Fitting an antibody to the surface of YycD

How should an antibody grip a surface that mixes oily side chains, charges and exposed backbone? Hydrophobic groups gain from being covered, while polar groups give up water when buried and need a partner in return. That was the problem posed by a patch of strands, loops and helix on YycD, an uncharacterized protein from Bacillus subtilis.

The target sequence was: MIKKYAITPNVDADGWFIEVENVAPTALYTSKDAAIEKAKQVAKENSPSKLVIYDQFKNVEEEHSF

The starting antibody, a pair of heavy and light variable domains, was: VH: EVQLVQSGAEVKKPGSSVKVSCKASGGNFREALISWVRQAPGQGLEWMGGIILLFDFTNYAQKFQGRVTITADESTSTAYMELSSLRSEDTAVYYCAREDLYSPLGFDSWGQGTLVTVSS VL: NFMLTQPHSVSESPGKTVTISCTRSSGSVGSTSIYWYQQRPGSAPTTVIYRNDNRASGVPDRFSGSIDSSSNSASLTISGLKTEDEADYYCQSVDKSNEFLVFGGGTKLTVL

Co-folded model of the target and the binder:
Amino acid sequence: MIKKYAITPNVDADGWFIEVENVAPTALYTSKDAAIEKAKQVAKENSPSKLVIYDQFKNVEEEHSF
Amino acid sequence: EVQLVQSGAEVKKPGSSVKVSCKASGGNFREALISWVRQAPGQGLEWMGGIILLFDFTNYAQKFQGRVTITADESTSTAYMELSSLRSEDTAVYYCAREDLYSPLGFDSWGQGTLVTVSS
Amino acid sequence: NFMLTQPHSVSESPGKTVTISCTRSSGSVGSTSIYWYQQRPGSAPTTVIYRNDNRASGVPDRFSGSIDSSSNSASLTISGLKTEDEADYYCQSVDKSNEFLVFGGGTKLTVL
């Protein structure tokens, strides 16, 4: 089964969640780049996996497969 | 099936600290949220904080910020909660509880609870 | 930054139906999931309902969960009450602004 991760903004777009496939609670970061770097690290370690990065309007910005 | 076994009851004096352990067996310790929830006598459940090793992430309820420290040791599959500057109001049963990050059905395991009594 | 309010106690006879409410103080109850836990005296809680209306494994189908957006509340409904249902019941949700877990105050169910 492919593990799925997402980077999503919080309500005010001043923080960024790493979400694991429909799970709450999630980890919250103040830096989008830090959240992405950590999520890529985790996704690579747990291949096969997919990471979807959303922008501040909750539209898909990037997708990565590992 | 995941089992959580907590350290034994403690009697503490005001102003001291307590550190409660929670050892997991079964499941994937790194891929879980381990939360700490306390219950004062005759009262309800109160979330204190939690840890997710997969993301190196720790979160604390505002009421306990500055007094609680939650850590974990992956090599022993053990989480710890340390509460400092104890007061009589901190007398409670302290539970650890686990939620699987990849199959999240709420808390799927609870420890048996650790009674901490703070008395002068 | 919200509270979940439950009645302090409810009671009902065996075979009847009881509903335990869980009212959210601010923001929509539908914006996050609601969980329900059962706690018998002297025991740790166990999950009854996850994500609003899903029964945990081993939970009888007489337990059900629902959401009512008009009253901004969640409900746990127990039909065909049995004496073993006598317990404390807690609702819980997550504040997505800070990832804090929020518990309701708890409801003592008495089966008479």

Nothing was tested at the bench; all structures and effects on binding were a model's predictions. Residues are numbered sequentially along each chain, not by an antibody scheme, and antibody residues are labelled heavy or light. Each mutant was made from, and compared with, the parent sequence, meaning the best design up to that point.

The first mutant, heavy Tyr102Gln + light Glu99Thr, was predicted to impair binding. In the parent sequence, heavy Tyr102 lay against target Lys3, Tyr5 and Val20 and hydrogen-bonded to that tyrosine. Light Glu99 touched target Phe17, Pro25 and Thr26, with hydrogen bonds to the threonine. The mutant could not be placed reliably on the target, so its contacts were unknown, and neither change could be blamed alone.

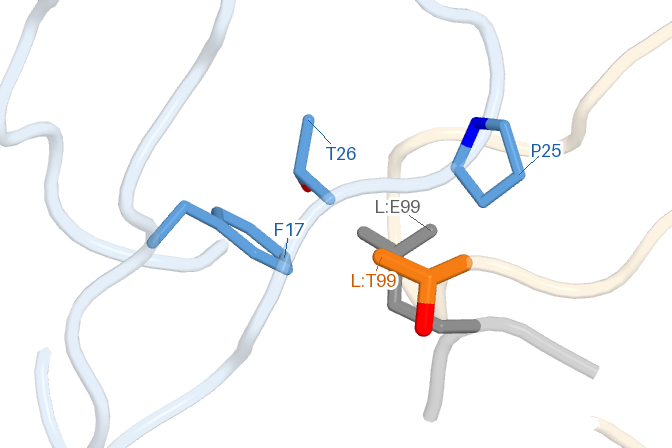
Light Glu99Thr near target Phe17, Pro25 and Thr26, with the old side chain in gray, the new one in orange and the target's residues in blue. Here and below, any dashes link polar atoms that lie close in one sampled model; the discussion ignores those that don't recur across predictions.

Heavy Phe55Ile scored about level with the parent sequence and was not kept. The phenylalanine had sat among target Ile18, Val20, Ala27 and Val42. Isoleucine is also hydrophobic and may have suited that oily patch, but the modelled complex was too uncertain to show it.

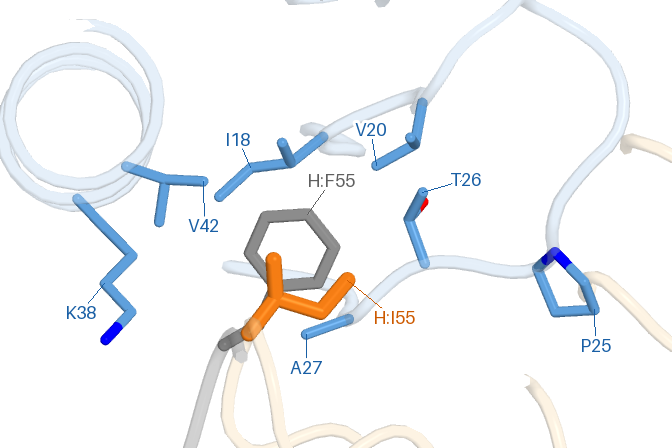
Heavy Phe55Ile with target Ile18, Val20, Ala27, Lys38 and Val42.

For heavy Tyr102Leu, the predicted effect was negative. Leucine has neither the flat ring that had rested on target Lys3, Tyr5 and Val20 nor a polar group to bond with Tyr5. No dependable structure emerged, but this single change suggested that hydrophobic bulk was not enough here. The tyrosine stayed.

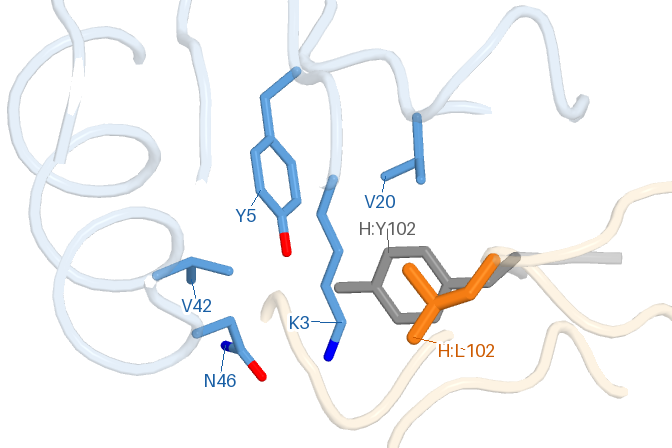
Heavy Tyr102Leu beside target Lys3, Tyr5 and Val20.

Heavy Phe57Tyr was predicted to improve binding. The ring kept its contacts with target Ala27 and Leu28 and reached Tyr29, and the residue gained a hydrogen bond to the backbone of target Leu28. Nearby, heavy Phe55 picked up a contact with target Lys38. The added hydroxyl probably gave an exposed part of the strand a polar partner at no cost in ring packing. This mutant became the parent sequence.

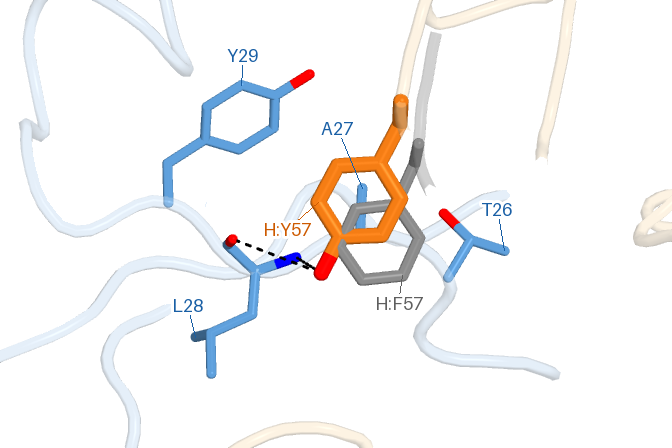
Heavy Phe57Tyr along target Thr26, Ala27, Leu28 and Tyr29.

The pair heavy Pro104Ala + light Lys96Arg was predicted to be harmless but brought no gain. Proline had touched target Val23 and Ala24, whereas alanine reached only Val23. Arginine kept the lysine's contact with target Pro25, lost Phe17 and formed a salt bridge with Glu19. The new charge pair and the lost packing may have offset each other, and the mutant was set aside.

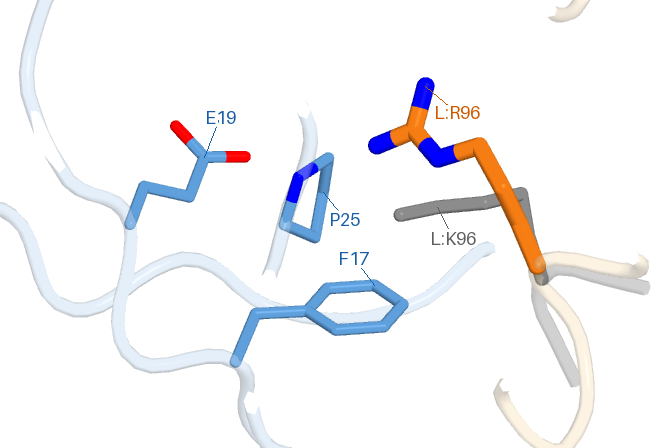
Light Lys96Arg with target Phe17, Glu19 and Pro25.

Heavy Ser103Tyr + light Val94Phe + light Lys96Arg scored above the parent sequence. Light Val94 had made no lasting contact, but the larger phenylalanine reached target Pro25, and aromatic rings generally pack well against proline. The arginine again paired with target Glu19, this time while holding both Phe17 and Pro25. Heavy Tyr103 only grazed target Met1, where serine had had no stable contact. The light chain contacts offered the likelier explanation, though no change was isolated. All three were carried forward.

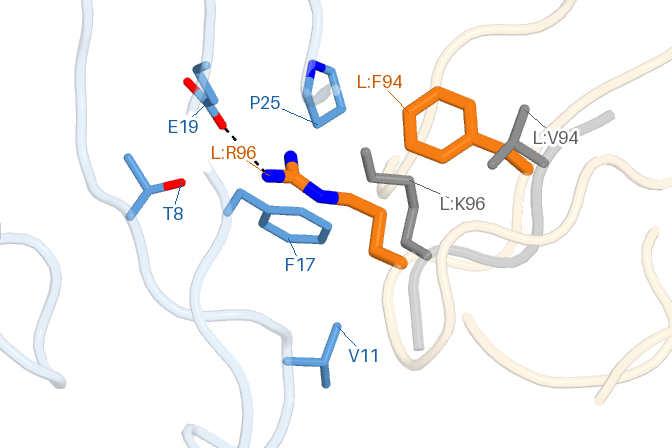
Light Lys96Arg and light Val94Phe with target Thr8, Val11, Phe17, Glu19 and Pro25.

With heavy Ile52Glu + heavy Tyr102His, the predicted effect was neutral. Glutamate touched target Thr26 as isoleucine had. Histidine reproduced the tyrosine's packing against target Lys3, Tyr5 and Val20, along with its hydrogen bond. Elsewhere, heavy Asp56 lost its salt bridge to target Lys38, while light Arg96 gained a hydrogen bond to target Thr8. Set beside the glutamine and leucine mutants, this suggested that heavy position 102 suited an aromatic ring able to hydrogen-bond. The parent sequence stood.

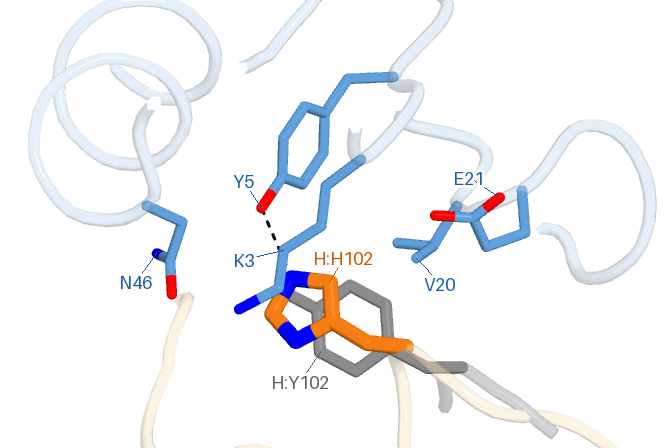
Heavy Tyr102His beside target Lys3, Tyr5, Val20 and Glu21.

Heavy Phe55Tyr + light Arg51Met was predicted to be very harmful and was discarded. Heavy Phe55 had been surrounded by target Ile18, Val20, Ala27, Lys38 and Val42, while light Arg51 had only brushed target Val23. Pushing a hydroxyl into that largely nonpolar patch could have been costly. However, the mutant had no trustworthy placement on the target, and losing the arginine might also have mattered.

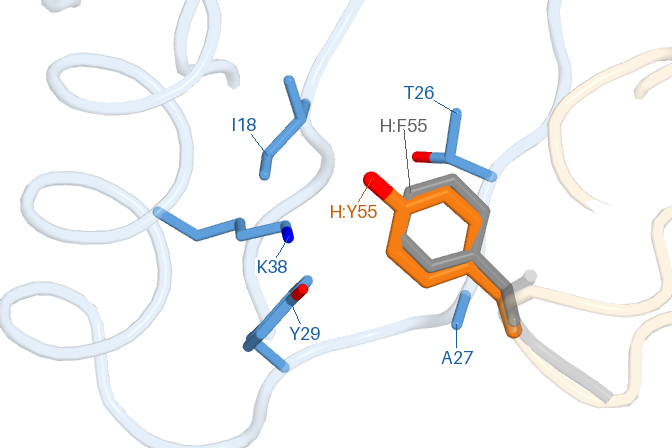
Heavy Phe55Tyr, with the old antibody laid onto the new pose, near target Ile18, Thr26, Ala27, Tyr29 and Lys38.

Heavy Pro104Gly + light Glu99Gly scored far above the parent sequence. The proline had rested on target Val23, and the glutamate had touched target Phe17 and Pro25 and bonded to the backbone of Thr26. Both glycines made only glancing contact, and the gains appeared at other residues. Light Arg51 bonded to the backbone of target Asn22, light Phe94 reached target Phe17, and light Arg96 bonded to target Thr8. Removing a rigid ring, and a charge beside hydrophobic residues, may have let the loops settle more closely. The credit could not be divided, and both glycines entered the parent sequence.

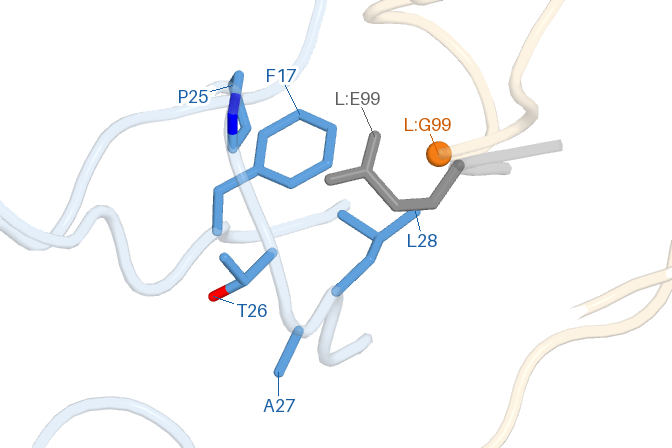
Light Glu99Gly near target Phe17, Pro25, Thr26 and Leu28.

Heavy Gly104Leu was predicted to impair binding. Leucine made more direct contact than glycine, lying against target Glu21, Val23 and Ala24. Yet light Arg51 lost its bond to target Asn22, and light Phe94 lost touch with target Ala24. Bulk here seemed to come at the expense of the light chain's fit, so glycine remained.

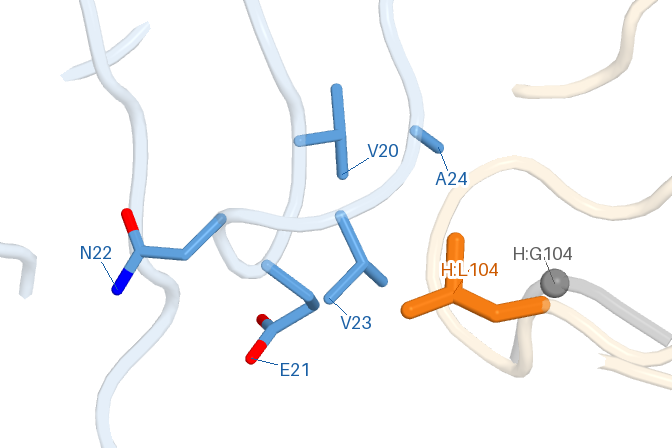
Heavy Gly104Leu beside target Glu21, Asn22, Val23 and Ala24.

Heavy Asn28Ser + heavy Ile52Val made little predicted difference and was not adopted. Neither residue at heavy position 28 engaged the target steadily, and the shorter valine gave up isoleucine's contact with target Thr26, which heavy Leu101 now touched. The salt bridge from heavy Glu31 to target Lys3 and the bond from light Arg51 to target Asn22 also disappeared, suggesting that neither was essential.

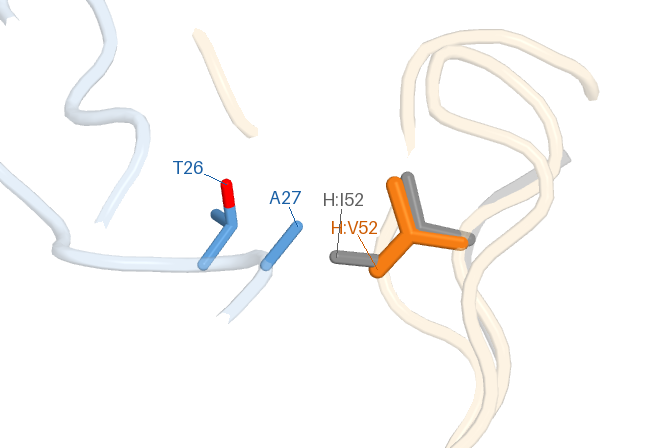
Heavy Ile52Val near target Thr26 and Ala27.

Light Phe94Tyr was predicted to be harmless, with no advantage over the parent sequence. The ring still covered target Ala24 and Pro25, and it traded contact with Phe17 for a hydrogen bond to the backbone of target Val23. Light Arg51 meanwhile lost its bond to target Asn22. Either aromatic residue appeared to fit, and phenylalanine was retained.

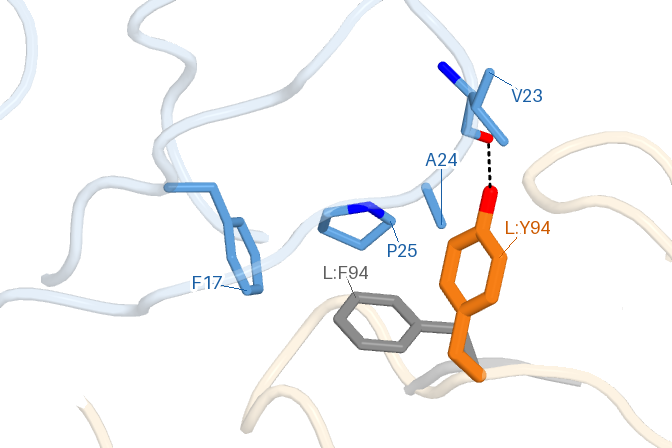
Light Phe94Tyr with target Phe17, Val23, Ala24 and Pro25.

The predicted effect of heavy Leu101Met + light Phe94Ile + light Gly99Met was strongly negative. Isoleucine lost the ring's hold on target Phe17, Ala24 and Pro25. Light Met99 spread over target Phe17, Pro25, Thr26 and Leu28, and heavy Met101 settled on target Thr26, which leucine had only skimmed. Heavy Tyr57 also lost its bond to target Leu28. The missing ring and crowding at the former glycine were both plausible causes, but they could not be separated. None of the changes was kept.

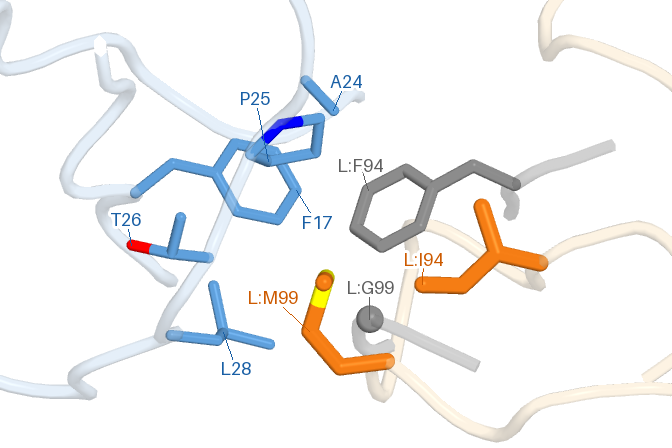
Light Gly99Met and light Phe94Ile with target Phe17, Ala24, Pro25, Thr26 and Leu28.

Heavy Tyr57Lys scored about the same as the parent sequence. Like tyrosine, lysine lay along target Ala27 and Leu28 and bonded to the backbone of the latter, and it also touched target Tyr29. Its long carbon chain and polar tip apparently did the same job, so reach and hydrogen bonding seemed to matter more here than aromaticity. Tyrosine stayed in place.

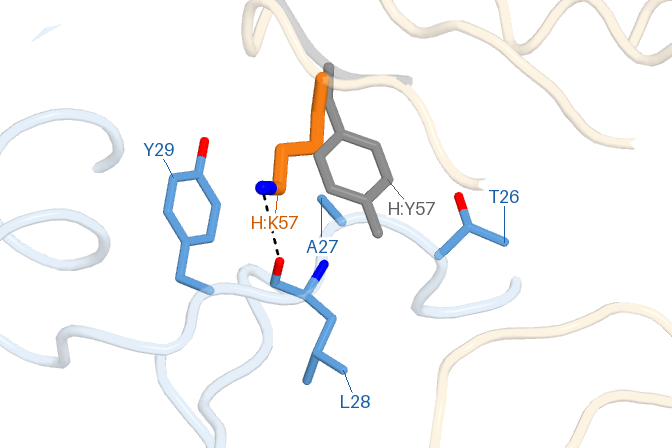
Heavy Tyr57Lys along target Thr26, Ala27, Leu28 and Tyr29.

Light Thr32Ser left predicted binding essentially unchanged and was not carried forward. Neither side chain made a persistent contact with the target. Light Arg96 lost several contacts while the heavy chain gained others, shifts that had no evident local explanation.

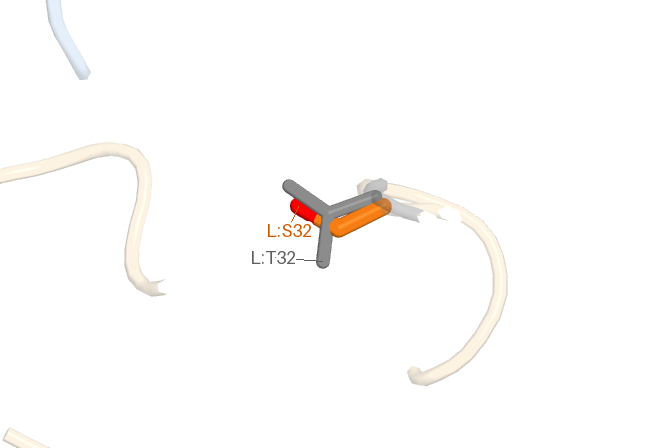
Light Thr32Ser, with no target residue close enough to be drawn.

Heavy Ile52Leu + heavy Tyr57Leu + light Ser97Lys scored below the parent sequence. The lysine kept serine's backbone hydrogen bond to target Asn10, and it added contact with Val11 and a salt bridge with Asp12. Against that, heavy Leu52 lost target Thr26, and heavy Leu57 touched target Ala27 and Tyr29 but could not bond to the backbone of Leu28. That missing bond fitted the pattern set by phenylalanine, tyrosine and lysine at heavy position 57, although three simultaneous changes left the cause uncertain.

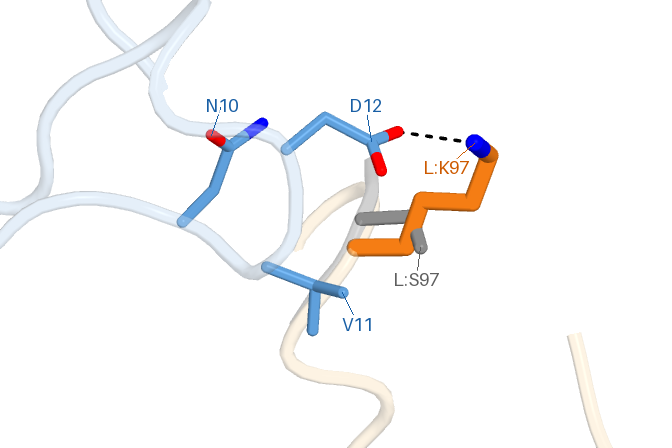
Light Ser97Lys beside target Asn10, Val11 and Asp12.

The best design overall was the parent sequence established by the double glycine mutant. It carried heavy Phe57Tyr + Ser103Tyr + Pro104Gly and light Val94Phe + Lys96Arg + Glu99Gly. It scored far above the starting antibody, and its interface was predicted with moderate confidence.

Its sequence was: VH: EVQLVQSGAEVKKPGSSVKVSCKASGGNFREALISWVRQAPGQGLEWMGGIILLFDYTNYAQKFQGRVTITADESTSTAYMELSSLRSEDTAVYYCAREDLYYGLGFDSWGQGTLVTVSS VL: NFMLTQPHSVSESPGKTVTISCTRSSGSVGSTSIYWYQQRPGSAPTTVIYRNDNRASGVPDRFSGSIDSSSNSASLTISGLKTEDEADYYCQSFDRSNGFLVFGGGTKLTVL

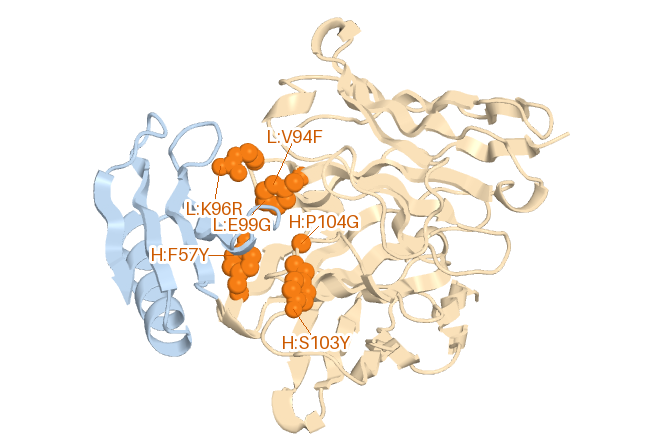
The whole final complex, with the target in pale blue, the antibody in pale orange and the side chains that differ from the start as orange spheres.

On the heavy chain, the predictions favored a nonpolar side chain at position 55, over target Ile18, Val20, Ala27 and Val42. At heavy 57 they favored a long residue with a hydrogen-bonding tip, tyrosine or lysine, for the backbone of target Leu28. Heavy 102 did best with a polar aromatic ring, tyrosine or histidine, against target Lys3, Tyr5 and Val20. On the light chain, the favored designs had an aromatic ring at position 94, over target Pro25, and arginine at 96, facing target Glu19. They also left room with glycine at heavy 104 and light 99. These last preferences rested largely on changes made in groups.

The predictions argued against leucine at heavy 102 or 104. Less directly, they disfavored tyrosine at heavy 55, losing the polar tip at heavy 57, losing the ring at light 94 and restoring bulk at light 99. Extra contacts or a new salt bridge did not guarantee better predicted binding. The favored designs covered the target's hydrophobic patches, gave its exposed backbone hydrogen-bond partners and kept small residues where the loops appeared to need space.